Target, bacterial diadenosine tetraphosphate (Ap4A) hydrolase: MAQHPNPCEICARIEKIKAGTDAGFLAELPTGYAVLGDSQFFRGYTVFLCKKPAPDLEDLPPEFRFQFLREMSLVSAAVSKVIKPQKMNVESLGNMVPHLHFHLFPRRLSESEPTKPVWLCAPQGEEAEKWAFDAARDGELISQIRAEIAQVMR

Starting design, an 88-residue minibinder: NERERRIRRYIEALLEKLEKLKERLAEQIKKVGSLDQERLQEFNEAVKRFQEAVQKPDLDEAEIERTFEEVEDAFDDLAQEALEKMAQ

The predicted pose of the binder on its target:
Amino acid sequence: MAQHPNPCEICARIEKIKAGTDAGFLAELPTGYAVLGDSQFFRGYTVFLCKKPAPDLEDLPPEFRFQFLREMSLVSAAVSKVIKPQKMNVESLGNMVPHLHFHLFPRRLSESEPTKPVWLCAPQGEEAEKWAFDAARDGELISQIRAEIAQVMR
Amino acid sequence: NERERRIRRYIEALLEKLEKLKERLAEQIKKVGSLDQERLQEFNEAVKRFQEAVQKPDLDEAEIERTFEEVEDAFDDLAQEALEKMAQ
Repeated sequence: MAQHPNPCEICARIEKIKAGTDAGFLAELPTGYAVLGDSQFFRGYTVFLCKKPAPDLEDLPPEFRFQFLREMSLVSAAVSKVIKPQKMNVESLGNMVPHLHFHLFPRRLSESEPTKPVWLCAPQGEEAEKWAFDAARDGELISQIRAEIAQVMR
Repeated sequence: NERERRIRRYIEALLEKLEKLKERLAEQIKKVGSLDQERLQEFNEAVKRFQEAVQKPDLDEAEIERTFEEVEDAFDDLAQEALEKMAQ
């Protein structure tokens, strides 16, 4: 269960969270960690990281698995309440990084291509760097999402 | 100075997006004939607040982000109204 290829970006992010050095950290839940994504092109983009480095949902013990899905759903609801998007895109692909995690992308009508999948319209290269997560700019967003996660976990 | 350059690049990206939102709003009005005047006024006022924020001598990145979010919220309301009128 703790075995997977090294290096693992999800494991590395979790180590930053444990060390208290991850500026995008939102919350620790029983089965996972919620963090802001490295890009905020889709404002409020959040990643829910599984505490277990399993590659697929079927590799999780059933009670942990269903709790993980429940917690992902609660985090998505919290992000949605803050951003008020037209739709939340929920993605779990993992082809490049097999450690189980969910991407939560708020999608808005104000996007240039609001009906396209994220991977067809996300910016690349220099354009993507304009939207990189920034602790000073994104601090209010972090505070709002943290508060909503705490509320939905009541 | 590096911080100021990063903020300016972010502002440029937001200004480019704002111009595209204005173009799309004009196209939506052409397609459906009219949109709610109170919502249009809210959009125009949000744009004004954003433009004022980016023109201040001491740039406040959080204020810039907050005011642009208001622009996007107002646009989303208008876009939703346009979609509903096209579905009639």

The binder's helices 1 and 3 faced a site comprising the target's R43, the R108–S112 loop, and the stretches V82–Q86 and E127–E140, which includes the helical W131 and R137. All structures and binding effects here were predicted by a model, and none was tested at the bench.

## Mutant 1: R66D, E69A

On binder helix 3, R66 formed a salt bridge with target E140, and E69 with target R43 and R108. The double mutant was predicted to bind worse. D66 had no stable partner and A69 only grazed the arginines. Lost charge pairing probably explained the drop, though neither substitution was tried alone.

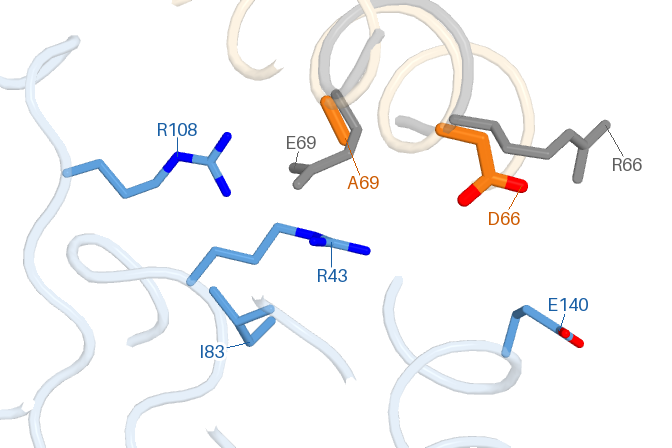
R66D and E69A near target R43, R108 and E140, with old side chains gray, new ones orange and target residues blue. These views use one predicted model apiece and draw its polar contacts as dashes; only those that persist from model to model count as bonds in the text.

## Mutant 2: E61G, D76E

On helix 3, E61 lay against target R137 but near the like-charged D134, while D76 paired with target R108 and hydrogen-bonded to the S110 backbone. Predicted affinity was higher, and this mutant became the parent. G61 shed the charge conflict, and the longer E76 packed against R108 and L109, bonding to the backbone of L109 and S110. Either could have helped.

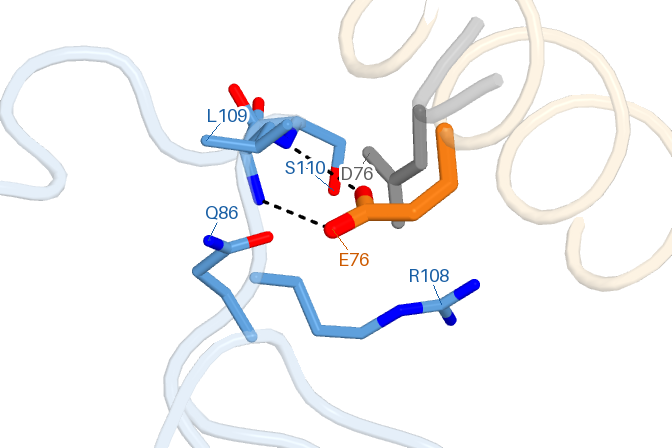
D76E beside target R108, L109 and S110.

## Mutant 3: R24Q, G61D

R24, on helix 1, hydrogen-bonded to the target's L109–E111 backbone, and G61 scarcely reached target R137. Predicted binding was essentially unchanged, so the parent stayed. Q24 hardly met the loop, while D61 rested on target A136 and R137, near D134. Either the effects offset each other or both were small.

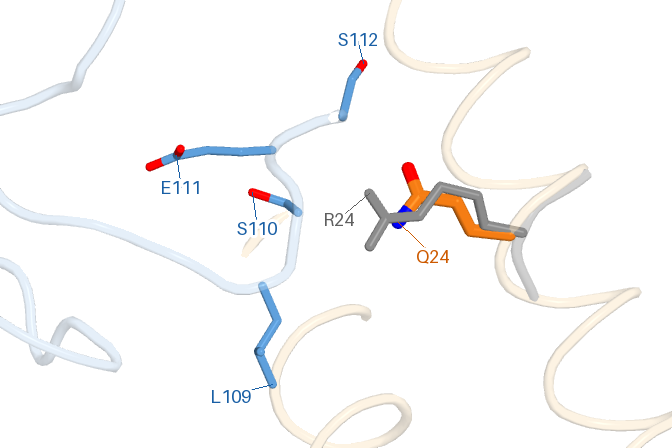
R24Q beside target L109, S110 and E111.

## Mutant 4: R24E

This substitution reversed the charge of R24, the hydrogen-bond donor to the target loop. The predicted effect was neutral. E24 made no lasting contact, though binder K17 settled against target S110. The arginine's bonds appeared dispensable.

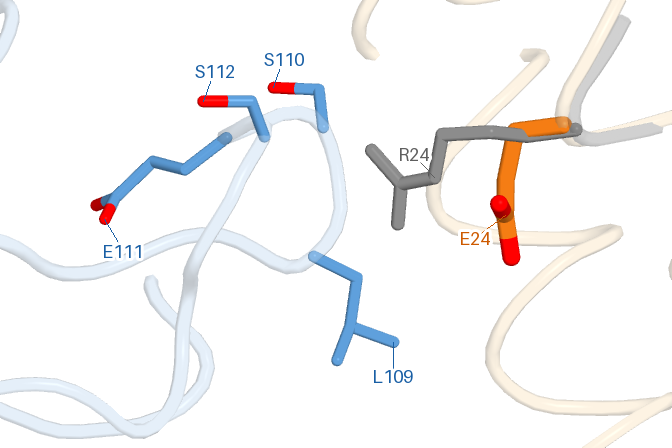
R24E beside the target's L109–S112 loop.

## Mutant 5: E65F, E76D

E65, on helix 3, paired with target R43 and lay against R137, near D138; E76 held the target's R108–S110 segment. The mutant was far inferior by the score. F65 kept R137 but lost R43, and D76 traded its packing and its bond to L109 for a salt bridge with R108. Burying a ring among charges may have been costly, but the shortened acid could have shared the blame.

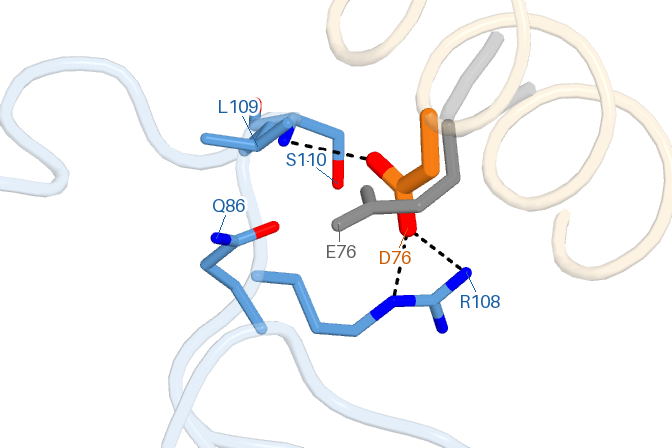
E76D beside target R108, L109 and S110.

## Mutant 6: K20E

K20, on helix 1, had no consistent target partner. Predicted affinity stayed level. E20 touched and hydrogen-bonded to target S112, but an exposed bond like this may gain little over bonding to water.

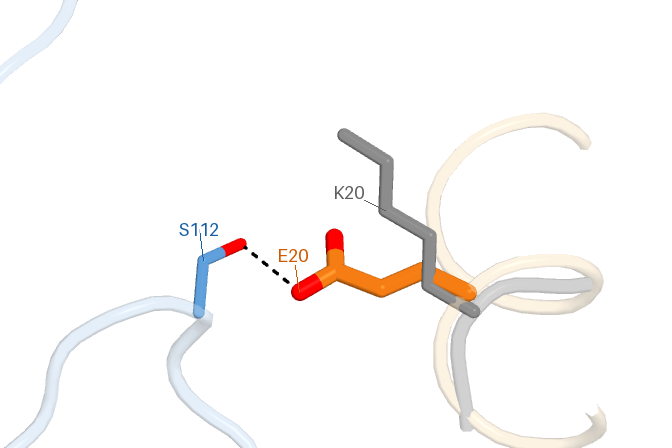
K20E beside target S112.

## Mutant 7: L83D

L83, late in helix 3, packed against target L109. The mutant was about equal to the parent by the score. D83 only brushed L109, suggesting that this hydrophobic contact contributed little.

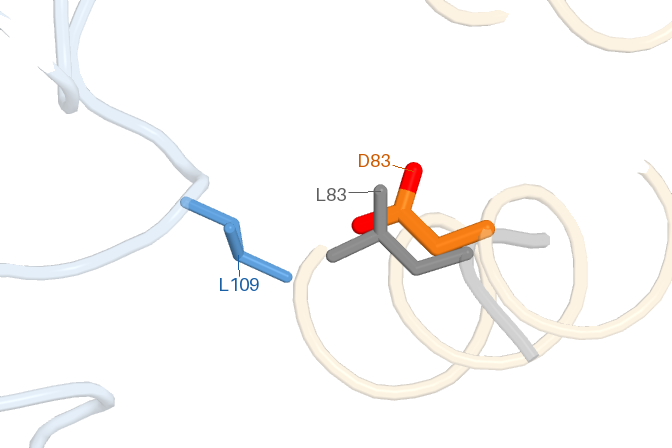
L83D beside target L109.

## Mutant 8: Y10R, E72A

Y10, on helix 1, lay against target W131 and R137, and E72, on helix 3, hydrogen-bonded to target S110. The predicted effect was strongly negative. R10 retained both neighbors and bonded to the target's K130 backbone, but put a positive charge beside R137. A72 nearly lost touch with the loop. Repulsion and loss of the ring were plausible causes, as was the missing bond to S110.

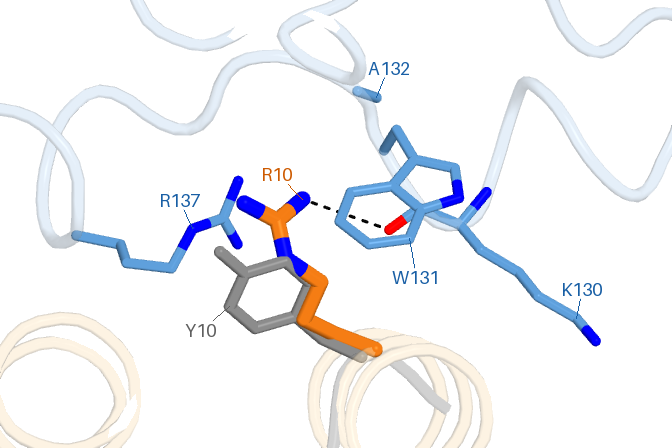
Y10R among target K130, W131 and R137.

## Mutant 9: R9N, E72A

R9, on helix 1, only grazed target K130, and E72 again gave up its bond to target S110. This pair was predicted to bind about as well as the parent. N9 remained peripheral, and A72 barely reached R108 and S110. Since E72A was tolerated here, Y10R was the likelier cause of mutant 8's decline.

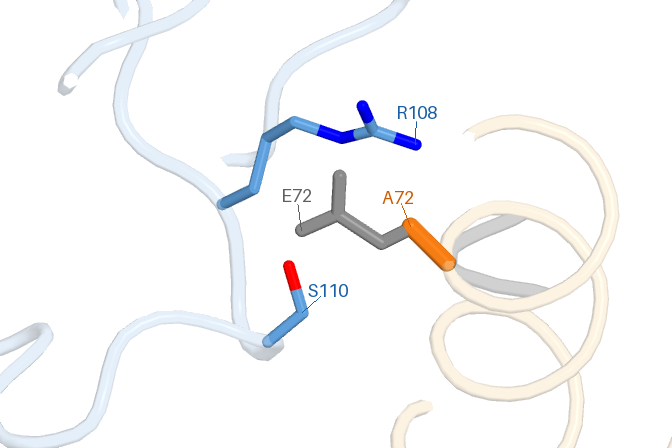
E72A beside target R108 and S110.

## Mutant 10: R9L, D73Y

R9 sat at the fringe of target K130, while D73, on helix 3, formed a salt bridge with target R108. The predicted effect was positive, and both substitutions were carried forward. Y73 packed against R108 and hydrogen-bonded to the backbone of target I83, although binder E76 lost its bonds to the loop backbone. L9 hardly touched K130, so the tyrosine's ring and reach seemed the better explanation, without being isolated.

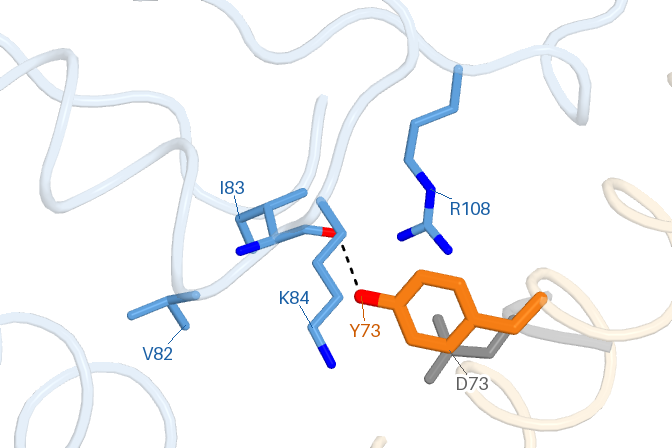
D73Y near target I83, K84 and R108.

## Mutant 11: E65R, F75M

E65 was paired with target R43 and touched R137; F75, on helix 3, rested on target S110. Predicted affinity was little changed, and neither substitution was kept. M75 preserved its contact. R65 packed against both arginines despite sharing their charge, and binder R66 lost its bridge to target E140. The contacts did not explain this tolerance.

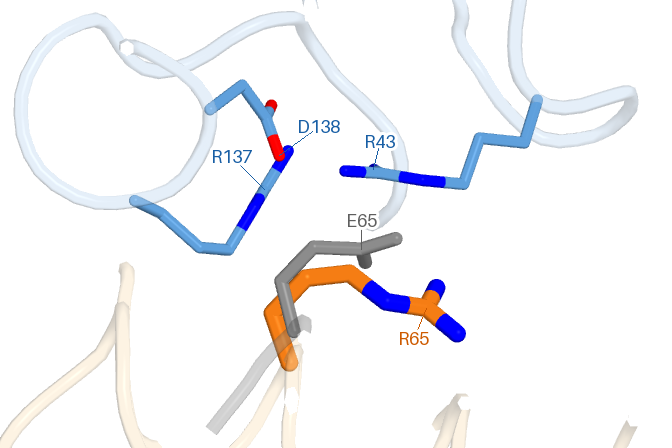
E65R near target R43, R137 and D138.

## Mutant 12: G61E

G61, which barely met target R137, reverted to the starting glutamate. The result was inferior by the score. E61 again lay on R137 near target D134, while binder Y10 lost its packing on W131 and E65 its packing on R137. Aspartate had been tolerated here in mutant 3, so the longer side chain disturbing its neighbors was a likelier cause than charge alone.

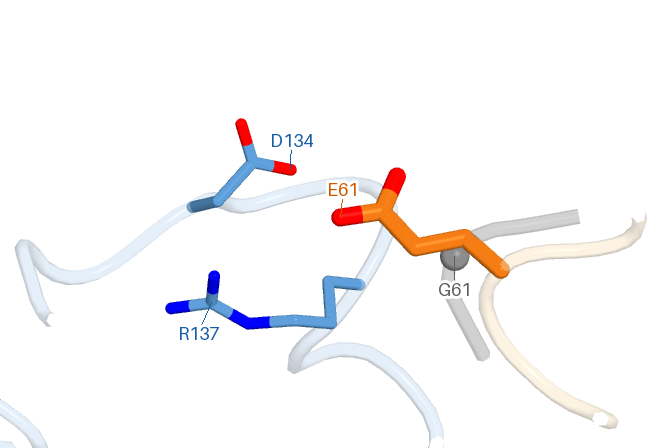
G61E beside target D134 and R137.

## Mutant 13: E72K, Y73D

In this parent, E72 paired with target R108 and bonded to S110, while Y73 touched R108 and the I83 backbone. Predicted affinity was lower. K72 brought a like charge to R108, and D73 regained its salt bridge but lost I83. The result fitted a preference for tyrosine at 73, though repulsion from the lysine could also have accounted for it.

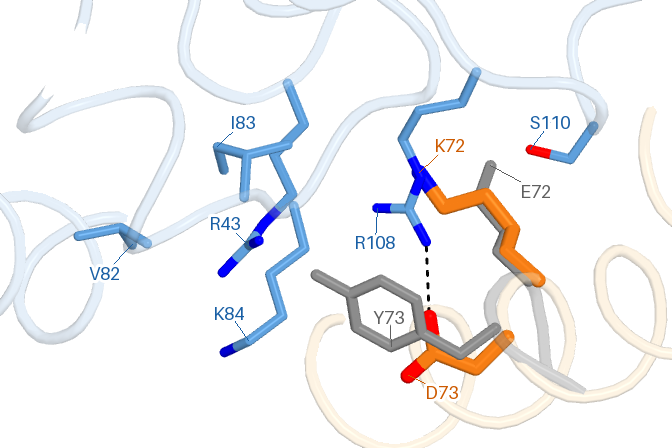
E72K and Y73D near target I83, R108 and S110.

## Mutant 14: Y10S, L21G

On helix 1, Y10 packed against target W131 and R137, and L21 against target S110. The mutant was predicted to bind far worse. It could not be placed reliably on the target, leaving no contacts to interpret. Losing the ring again coincided with a large drop, but glycine may also have destabilized the helix.

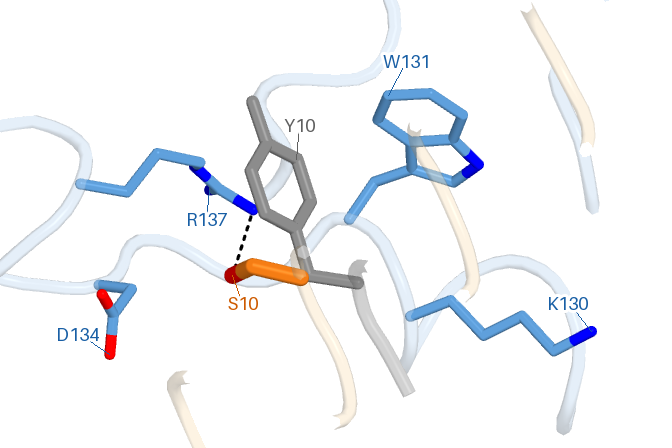
Y10S near target W131 and R137.

## Mutant 15: E65D

E65 lay against target R43 and R137, with a salt bridge to R43. The shorter acid was superior by the score and became the parent. D65 kept the bridge and the R137 contact, but no longer packed on R43 and sat near target D138. These contacts offered no clear reason for the gain; a less flexible side chain may have paired at lower cost.

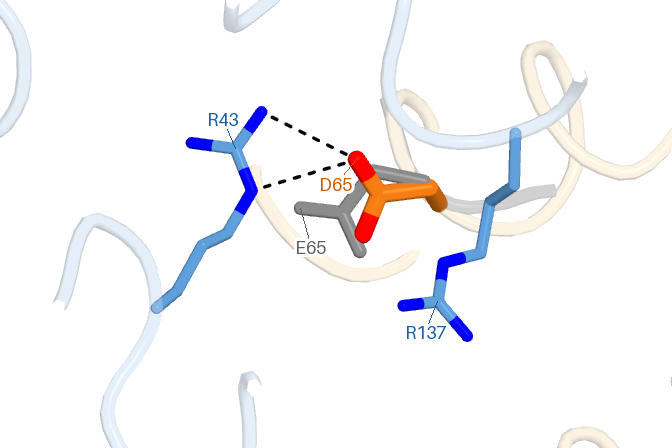
E65D beside target R43 and R137.

## Mutant 16: R24Y

R24 still hydrogen-bonded to the target's L109–E111 backbone. The predicted effect was negligible, and the parent was retained. Y24 found no steady partner, and binder K17 bonded to target S110 instead. Y73 also lost its contacts with target I83 and R108, a caution against crediting them too firmly.

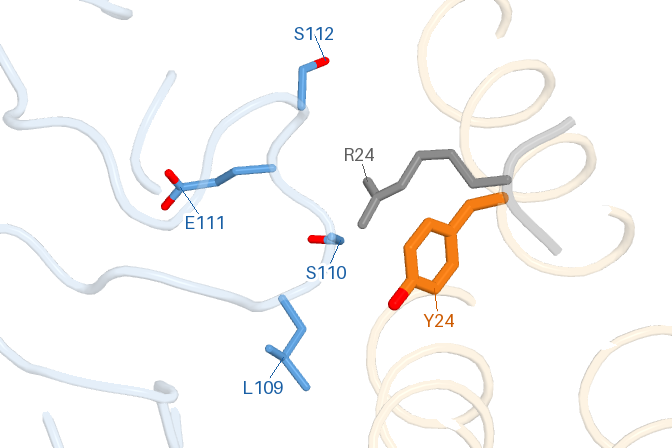
R24Y beside the target's L109–S112 loop.

## The best design

Mutant 15 was the best overall, carrying R9L, E61G, E65D, D73Y and D76E. It was predicted to bind far better than the start, with a confidently modelled interface in which L9 now packed against target E129 and K130.

Final sequence: NERERRIRLYIEALLEKLEKLKERLAEQIKKVGSLDQERLQEFNEAVKRFQEAVQKPDLDGAEIDRTFEEVEYAFEDLAQEALEKMAQ

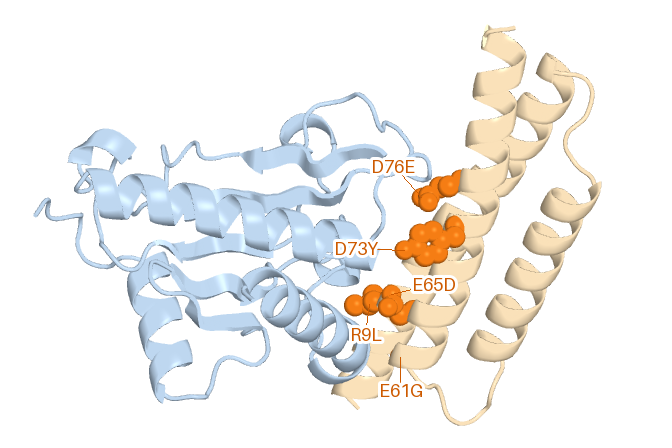
The final complex, with the target pale blue, the binder pale orange and the substituted side chains as orange spheres.

## What the target wants

The predictions favored an aromatic ring at binder position 10, against target W131 and R137, with A13 and L14 also covering W131. On helix 3, they favored acids facing the target's arginines: aspartate at 65 for R43, glutamate at 69 for R43 and R108, and glutamate at 76 along R108–S110. The best design also had arginine at 66 opposite target E140, tyrosine at 73 over R108, and glycine at 61. Of these preferences, only those at 61 and 65 rested on single substitutions.

Binder positions 20, 24 and 83 tolerated change. The predictions argued against glutamate at 61 and, from paired substitutions, against replacing Y10, removing the charge pairs at 66 and 69 together, or introducing phenylalanine at 65 or lysine at 72.